# Editing a minibinder against an MTH938/NDUFAF3 family protein

We began with an 83-residue minibinder that laid three helices and a loop against its target, an MTH938/NDUFAF3 family protein from Candidatus Legionella polyplacis. Every structure and change in binding here was computed by a predictive model, not measured.

The target: MHINLEYCQKHSIQSYGSNFIKINSVIYKKSLIVNNNTIISNWKVKSIYDINKNNIKPLILHKANIILIGSNNIQISYLNKLKKFFTKKTAIECMSISSACKVFNILLCENRYVSIGIIL

The starting binder: GEKEHFDFEDEFKSLKSPEQAKKFKKKIRKTLDEVFEEARERRKKNGEDDEFMEDLLKRIEKIFGEYLKRVEKIIEELEKKKQ

In silico complex, binder last:
Amino acid sequence: MHINLEYCQKHSIQSYGSNFIKINSVIYKKSLIVNNNTIISNWKVKSIYDINKNNIKPLILHKANIILIGSNNIQISYLNKLKKFFTKKTAIECMSISSACKVFNILLCENRYVSIGIIL
Amino acid sequence: GEKEHFDFEDEFKSLKSPEQAKKFKKKIRKTLDEVFEEARERRKKNGEDDEFMEDLLKRIEKIFGEYLKRVEKIIEELEKKKQ
Repeated sequence: MHINLEYCQKHSIQSYGSNFIKINSVIYKKSLIVNNNTIISNWKVKSIYDINKNNIKPLILHKANIILIGSNNIQISYLNKLKKFFTKKTAIECMSISSACKVFNILLCENRYVSIGIIL
Repeated sequence: GEKEHFDFEDEFKSLKSPEQAKKFKKKIRKTLDEVFEEARERRKKNGEDDEFMEDLLKRIEKIFGEYLKRVEKIIEELEKKKQ
């Protein structure tokens, strides 16, 4: 018997298109948060400016030391205002969606605790 | 349209020749270089606002280094099989 727990390390991002992300053969067309064990497919964020103290919680509650935000519209000044939600040990940065997804996948392959918010 | 495919884990598991593994290693190095270049461009644009980005880049570089060491071992194993 082959159990599905073996694929839990496969939240790797398979592909990205103009307005979608594909994970485990499922297409996601809305902003989402992904970490090693969890996909939150209804993250109500359309730009970095939509991030606030309430909707950032799923991104930081997974105790990841590395937090990535993938966005094709990067608003670095606002990201700096969000630093107060993170401890000194937590690294956060906004990258292009392509770069963020690639980094996320490598960190998963190395069994690191990582969380990514993808803004679509 | 579709932009990119990123399933590095499947590609890593399917490496069968030294040439294939060396190409994969270059792909991973290219990814790291692109991440650093993006960060450098943002740092130039924003100056001091990128302090925690230096910490993130160091963490990313270290982890990519560990990954690349695993790929190097696969290359060595595949080259031994050719002999």

The binder's opening loop ran alongside a target strand, with Glu4 and Phe6 making backbone hydrogen bonds to target Tyr16 and Gln14. Helix 1 touched the target helix spanning Lys102 to Cys109. Helix 2 formed salt bridges with target Lys102 and Glu93, and helix 3 covered hydrophobic target residues, including Ile66, Val103 and Ile106.

At each step, a script edited the best design so far, which we'll call the incumbent.

## Step 1: L56F

Leu56, on the binder's third helix, rested against target Ile66, Ala91, Ile92 and Glu93. Following L56F, the binder was predicted to bind more strongly, and this variant became the incumbent.

The phenylalanine kept target Ala91 and Glu93 and exchanged the others for Leu68 and Met95, while binder Ile60 gained target Leu107. The larger ring probably filled the space over these strands better.

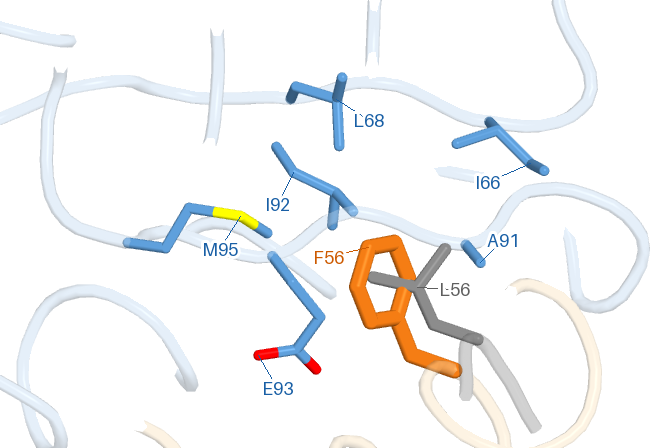
L56F, with the old side chain in gray, the new in orange, and target residues including Leu68, Glu93 and Met95 in blue. These views use one predicted model apiece and draw its polar contacts as dashes; the text follows the consensus of the predictions, so the two can differ.

## Step 2: E9L

On helix 1, binder Glu9 lay against target Cys109. For the E9L variant, predicted affinity fell relative to the incumbent, and the edit was dropped.

The leucine lost that contact and only grazed target Gln9. Binder Arg42 also came near the like-charged target Lys83. In these surroundings, the leucine apparently found nowhere to bury itself.

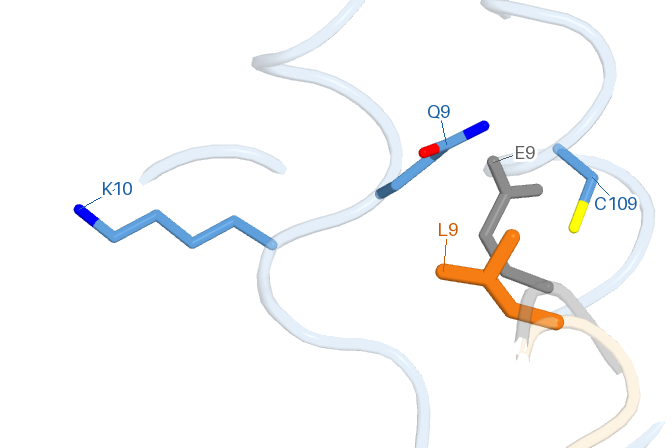
E9L, with target Gln9, Lys10 and Cys109.

## Step 3: T31E

Binder Thr31, on helix 2, touched target Lys102. T31E produced looser modelled binding than the incumbent and was set aside.

The glutamate still touched that lysine but formed no salt bridge. Despite some new packing elsewhere, the binder's loop lost hydrogen bonds to target Ser98 and Asn105. Binder Glu4 and Glu34 already paired with the lysine, so a third acid may have crowded them.

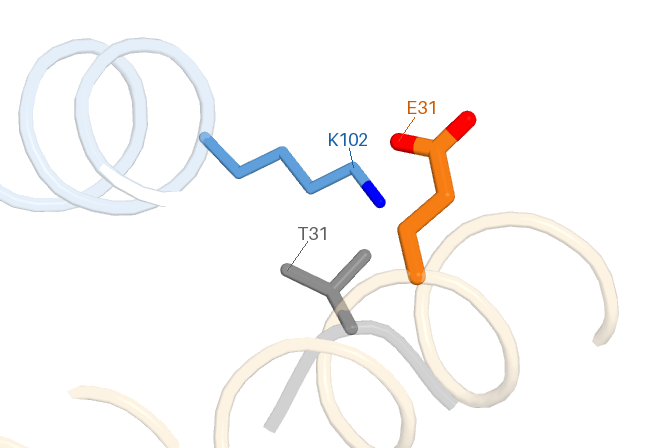
T31E, with target Lys102.

## Step 4: D7S, I28R and M53Y

In the binder, loop residue Asp7 touched target Gln14, Ile28 on helix 2 brushed target Ile106, and Met53 on helix 3 met target Glu93. With D7S, I28R and M53Y, the binder was predicted to underperform the incumbent by far, so none was kept.

The pose shifted, the new side chains made only glancing contacts, and binder Glu4 lost its bonds to target Tyr16 and Ser98. We can't assign that to any one edit.

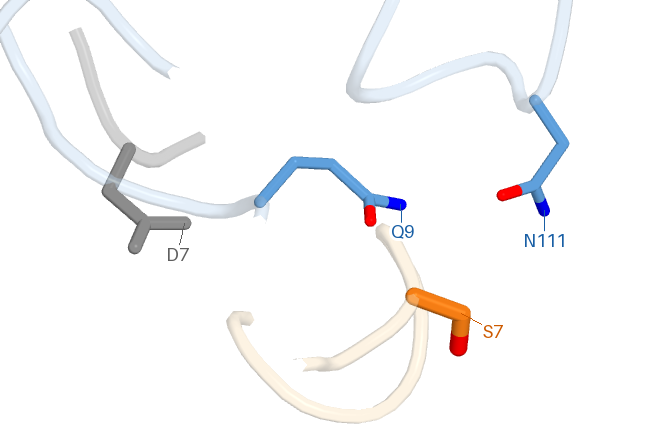
D7S, with target Gln9 and Asn111 and the old binder laid onto the new pose.

## Step 5: E2V, E4F and F56R

In the loop, binder Glu2 skimmed target Tyr16 and Gly17, while Glu4 bonded to target Tyr16, Ser98 and Lys102. Binder Phe56 covered the patch around target Met95. Following E2V, E4F and F56R, the binder was predicted to bind far more weakly, and the incumbent stayed.

The variant could not be placed reliably. Removing a salt bridge and putting a charge on a largely hydrophobic patch were both plausible causes.

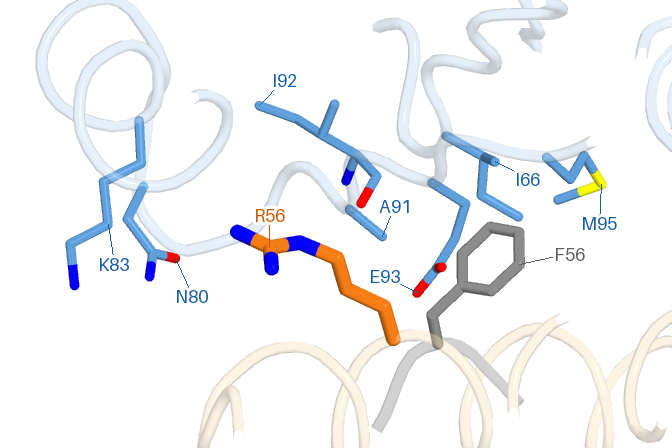
F56R, with target residues including Ile66, Ala91, Glu93 and Met95.

## Step 6: E34W

Binder Glu34, on helix 2, made a salt bridge with target Lys102. For the E34W variant, computed affinity fell steeply, and we kept the glutamate.

The tryptophan scarcely reached target Ser99, and binder Glu4 lost its backbone bond to target Tyr16. Bulk seemed a poor substitute for a matched charge.

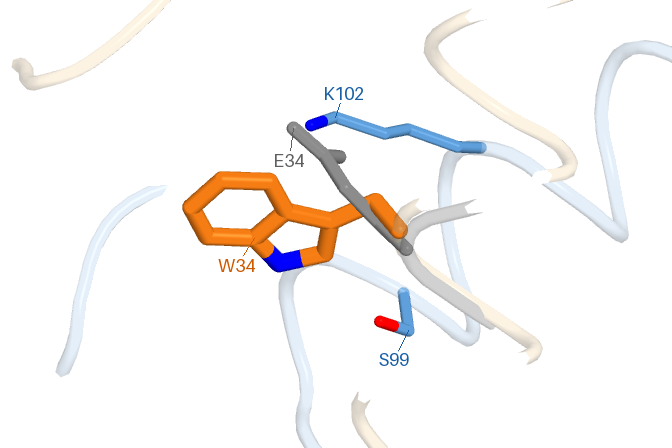
E34W, with target Ser99 and Lys102.

## Step 7: I60E

On helix 3, binder Ile60 sat against target Val103 and Leu107. I60E produced far looser predicted binding than the incumbent and was discarded.

No dependable pose emerged. Burying a carboxylate among hydrophobic side chains strips away its water without supplying a partner, which likely mattered here.

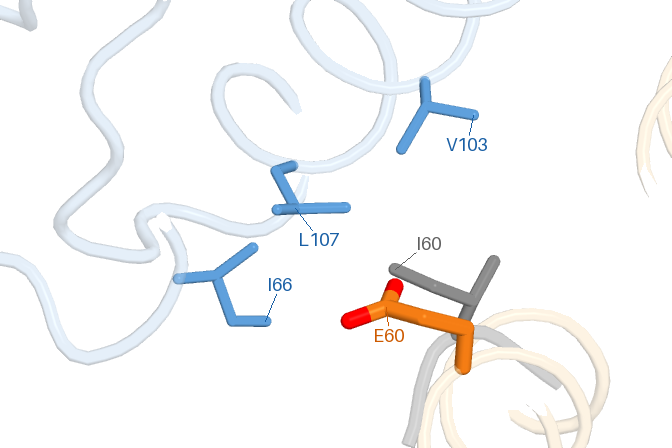
I60E laid onto the earlier design's pose, with target Ile66, Val103 and Leu107.

## Step 8: F8Y

Binder Phe8, on helix 1, leaned on target Lys102 and Ile106. When F8Y was assessed, the binder performed about like the incumbent in the prediction, so the edit was not adopted.

The tyrosine kept both contacts, and binder His5 picked up target Gln14. The added hydroxyl appeared to be tolerated in this setting without contributing much.

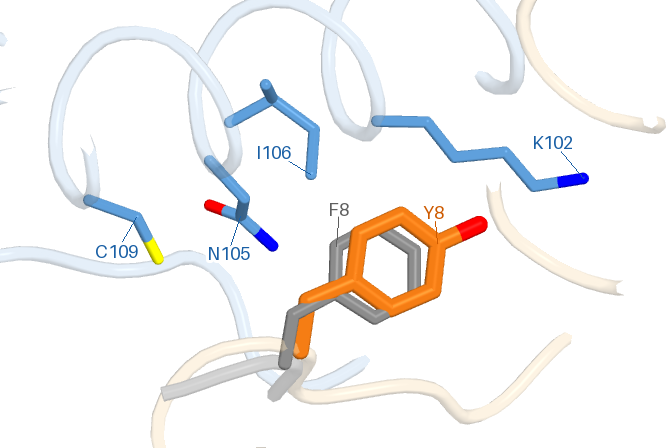
F8Y, with target Lys102, Asn105, Ile106 and Cys109.

## Step 9: F6W, F8A and E9L

The binder's loop residue Phe6 nestled among target Ile13, Ser15, Tyr16, Cys101 and Lys102, and hydrogen-bonded to Gln14 and Asn105. Binder Phe8 still touched target Lys102 and Ile106, and Glu9 touched target Cys109. Following F6W, F8A and E9L, the binder was predicted to bind more strongly, and all three joined L56F in the incumbent.

Trp6 took up the old Phe8 contacts and made a backbone hydrogen bond to target Tyr16. Ala8 met target Asn105, and Leu9 settled against target Ser12, Leu108 and Cys109. Binder Asp7 and Phe12 gained contacts too, while helix 3 lost some.

Remember that E9L alone had lowered predicted affinity. Perhaps the small alanine made room for the tryptophan and let the leucine reach its patch, but the credit belongs to the combination.

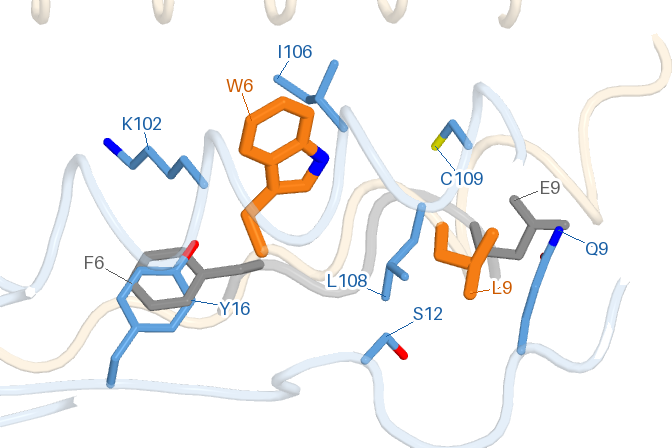
F6W and E9L, with target residues including Tyr16, Lys102, Ile106, Leu108 and Cys109.

## Step 10: F52Y, R59D and I60K

Along the binder's third helix, Phe52 touched target Asn80 and Lys83, Arg59 lay on target Ile66 and Ala91 and bonded to the backbone of Lys88 and Lys89, and Ile60 now only brushed target Ile66 and Val103. For the variant with F52Y, R59D and I60K, expected affinity fell far below the incumbent's, and it was dropped.

The binder shifted. Tyr52 kept only target Asn80, Asp59 sat beside the like-charged target Glu93, and Lys60 found no stable contact. Repulsion may have contributed, as may placing another charge at position 60.

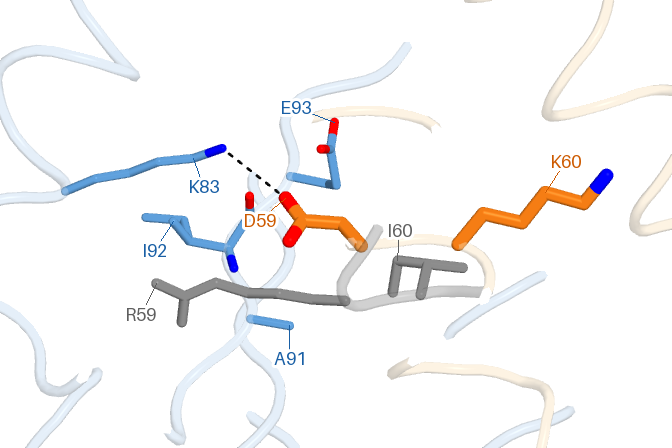
R59D and I60K, with target Lys83, Ala91, Ile92 and Glu93 and the old binder laid onto the new pose.

## Step 11: H5T, I63Y and Y67M

Binder His5, in the loop, touched target Ser15. On helix 3, Ile63 met target Ile66, Leu107 and Arg112, and Tyr67 met target Ile106, Cys109 and Glu110. H5T, I63Y and Y67M produced roughly equivalent modelled binding, leaving the incumbent in place.

Thr5 and Tyr63 kept the same partners, while Met67 lost target Ile106 but added a backbone hydrogen bond to Glu110. These positions seemed to accept substitutes that preserved most of the packing.

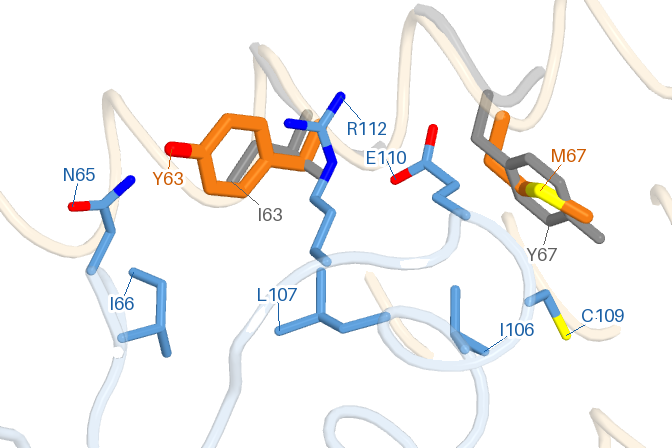
I63Y and Y67M, with target residues including Ile66, Leu107, Cys109, Glu110 and Arg112.

## Step 12: R42N, D50T and I63Q

Binder Arg42, on helix 2, touched target Ile76, paired with Glu93 and bonded to the Cys94 backbone. Binder Asp50, in the following loop, grazed target Ile76, Asn80 and Lys83, and Ile63 held the contacts we just saw. With R42N, D50T and I63Q, the binder was predicted to underperform the incumbent badly, and it was rejected.

In a shifted pose, Asn42 hardly reached target Ile74, Thr50 had no consistent partner, and Gln63 kept only target Arg112, now with a hydrogen bond. Losing the arginine's reach and charge was a likely factor, though it wasn't isolated.

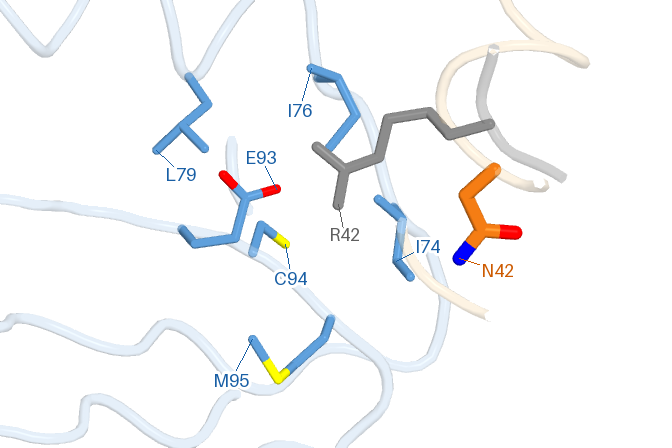
R42N, with target residues including Ile74, Ile76, Glu93 and Cys94.

## Step 13: K3V, W6H and D50Q

In the binder's loops, Lys3 rested on target Phe20, Trp6 engaged target Tyr16, Lys102 and Ile106, and Asp50 made its light contacts around target Asn80. Following K3V, W6H and D50Q, the binder was predicted to bind more weakly, so the incumbent remained.

The pose moved, leaving Val3 with faint contacts, His6 against target Ser15 and Gln50 with nothing steady. Histidine may have been too small and polar to replace the tryptophan.

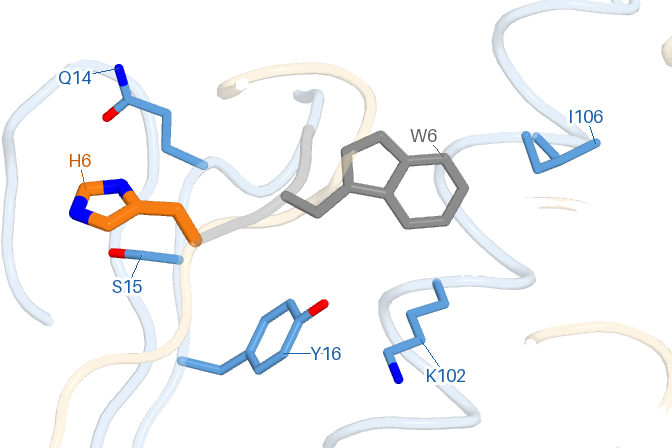
W6H, with target Gln14, Ser15, Tyr16, Lys102 and Ile106.

## Step 14: D7S, R42Q and Y67F

Binder Asp7 now bonded to target Ser12 and touched Gln14. Binder Arg42 still paired with target Glu93, and Tyr67 covered target Ile106, Cys109 and Glu110. For the variant with D7S, R42Q and Y67F, computed affinity dropped sharply, and nothing was carried forward.

Phe67 kept its partners, but Ser7 lost the hydrogen bond, and Gln42 lay on target Ile74 and Ile76 without a salt bridge. That suggested the lost polar bonds mattered, though we can't separate them.

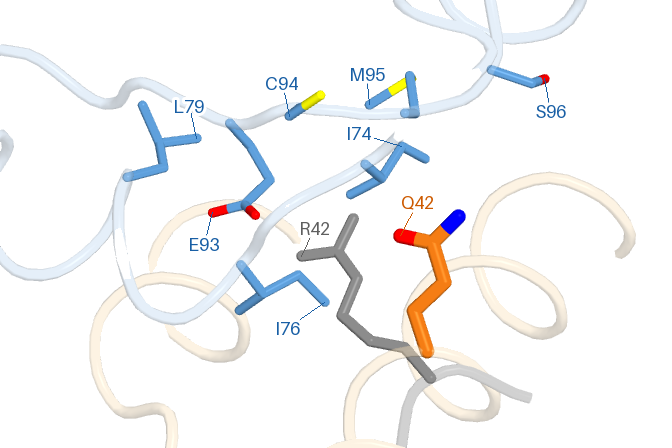
R42Q, with target residues including Ile74, Ile76, Glu93 and Cys94.

## Step 15: F12D

Binder Phe12, on helix 1, touched target Cys109. F12D produced much looser predicted binding than the incumbent, and the phenylalanine stayed.

The aspartate made no lasting contact, and binder Trp6 and Asp7 lost their hydrogen bonds to the target. The ring may have helped position the helix and its adjoining loop.

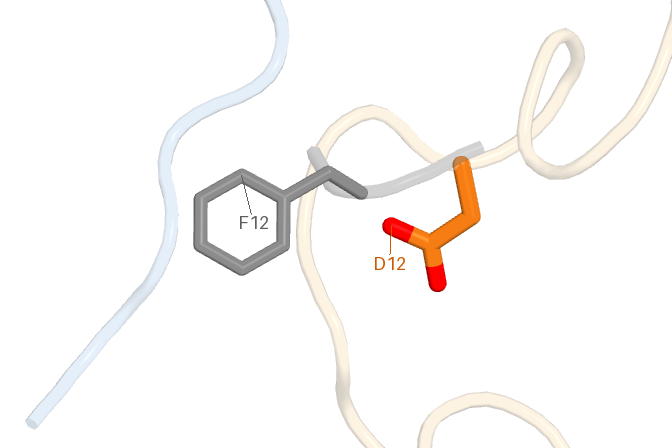
F12D, with the old binder laid onto the new pose and no target residue near enough to draw.

## Step 16: A8Y

Binder Ala8, on helix 1, sat against target Asn105. When A8Y was assessed, the binder was predicted to underperform the incumbent by a wide margin, and the alanine stayed.

The tyrosine found no stable partner, and binder Trp6 lost its bond to target Tyr16. Tyrosine had been tolerated here beside Phe6 and Glu9, so Trp6 and Leu9 probably left it no room.

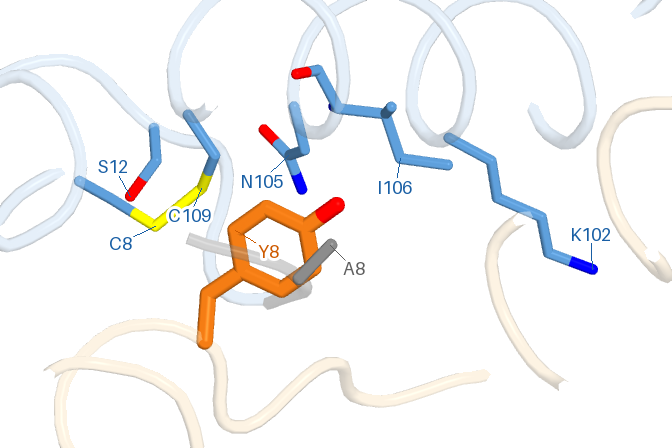
A8Y, with target residues including Ser12, Lys102, Asn105 and Ile106.

## What this target wants from a binder

The best design came from step 9 and carried F6W, F8A, E9L and L56F. Its modelled interface was confident, and its predicted binding was far better than at the start.

Its sequence: GEKEHWDALDEFKSLKSPEQAKKFKKKIRKTLDEVFEEARERRKKNGEDDEFMEDFLKRIEKIFGEYLKRVEKIIEELEKKKQ

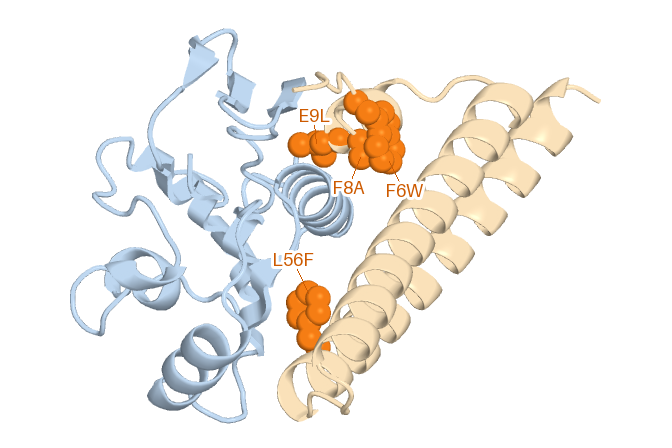
The final complex, with the target pale blue, the binder pale orange and the side chains changed from the start as orange spheres.

The predictions favored a binder loop held along the target strand, with Glu4 bonded to target Tyr16, a bond many poorer variants lost. Nearby, they favored a large aromatic at binder position 6, a small residue at 8 and leucine at 9, taken as a set, with phenylalanine at 12.

On helix 2, they favored matched charges: Glu34 for target Lys102 and, judging from combined edits, Arg42 for target Glu93. On helix 3, they favored an aromatic at 56, a hydrophobic residue at 60 and probably arginine at 59, while 63 and 67 tolerated other large, mostly nonpolar side chains.

They argued against acids at binder positions 12 and 31, charge at 60, and a second ring at 8 beside Trp6. In that crowded corner, the predicted value of a side chain depended on its neighbors.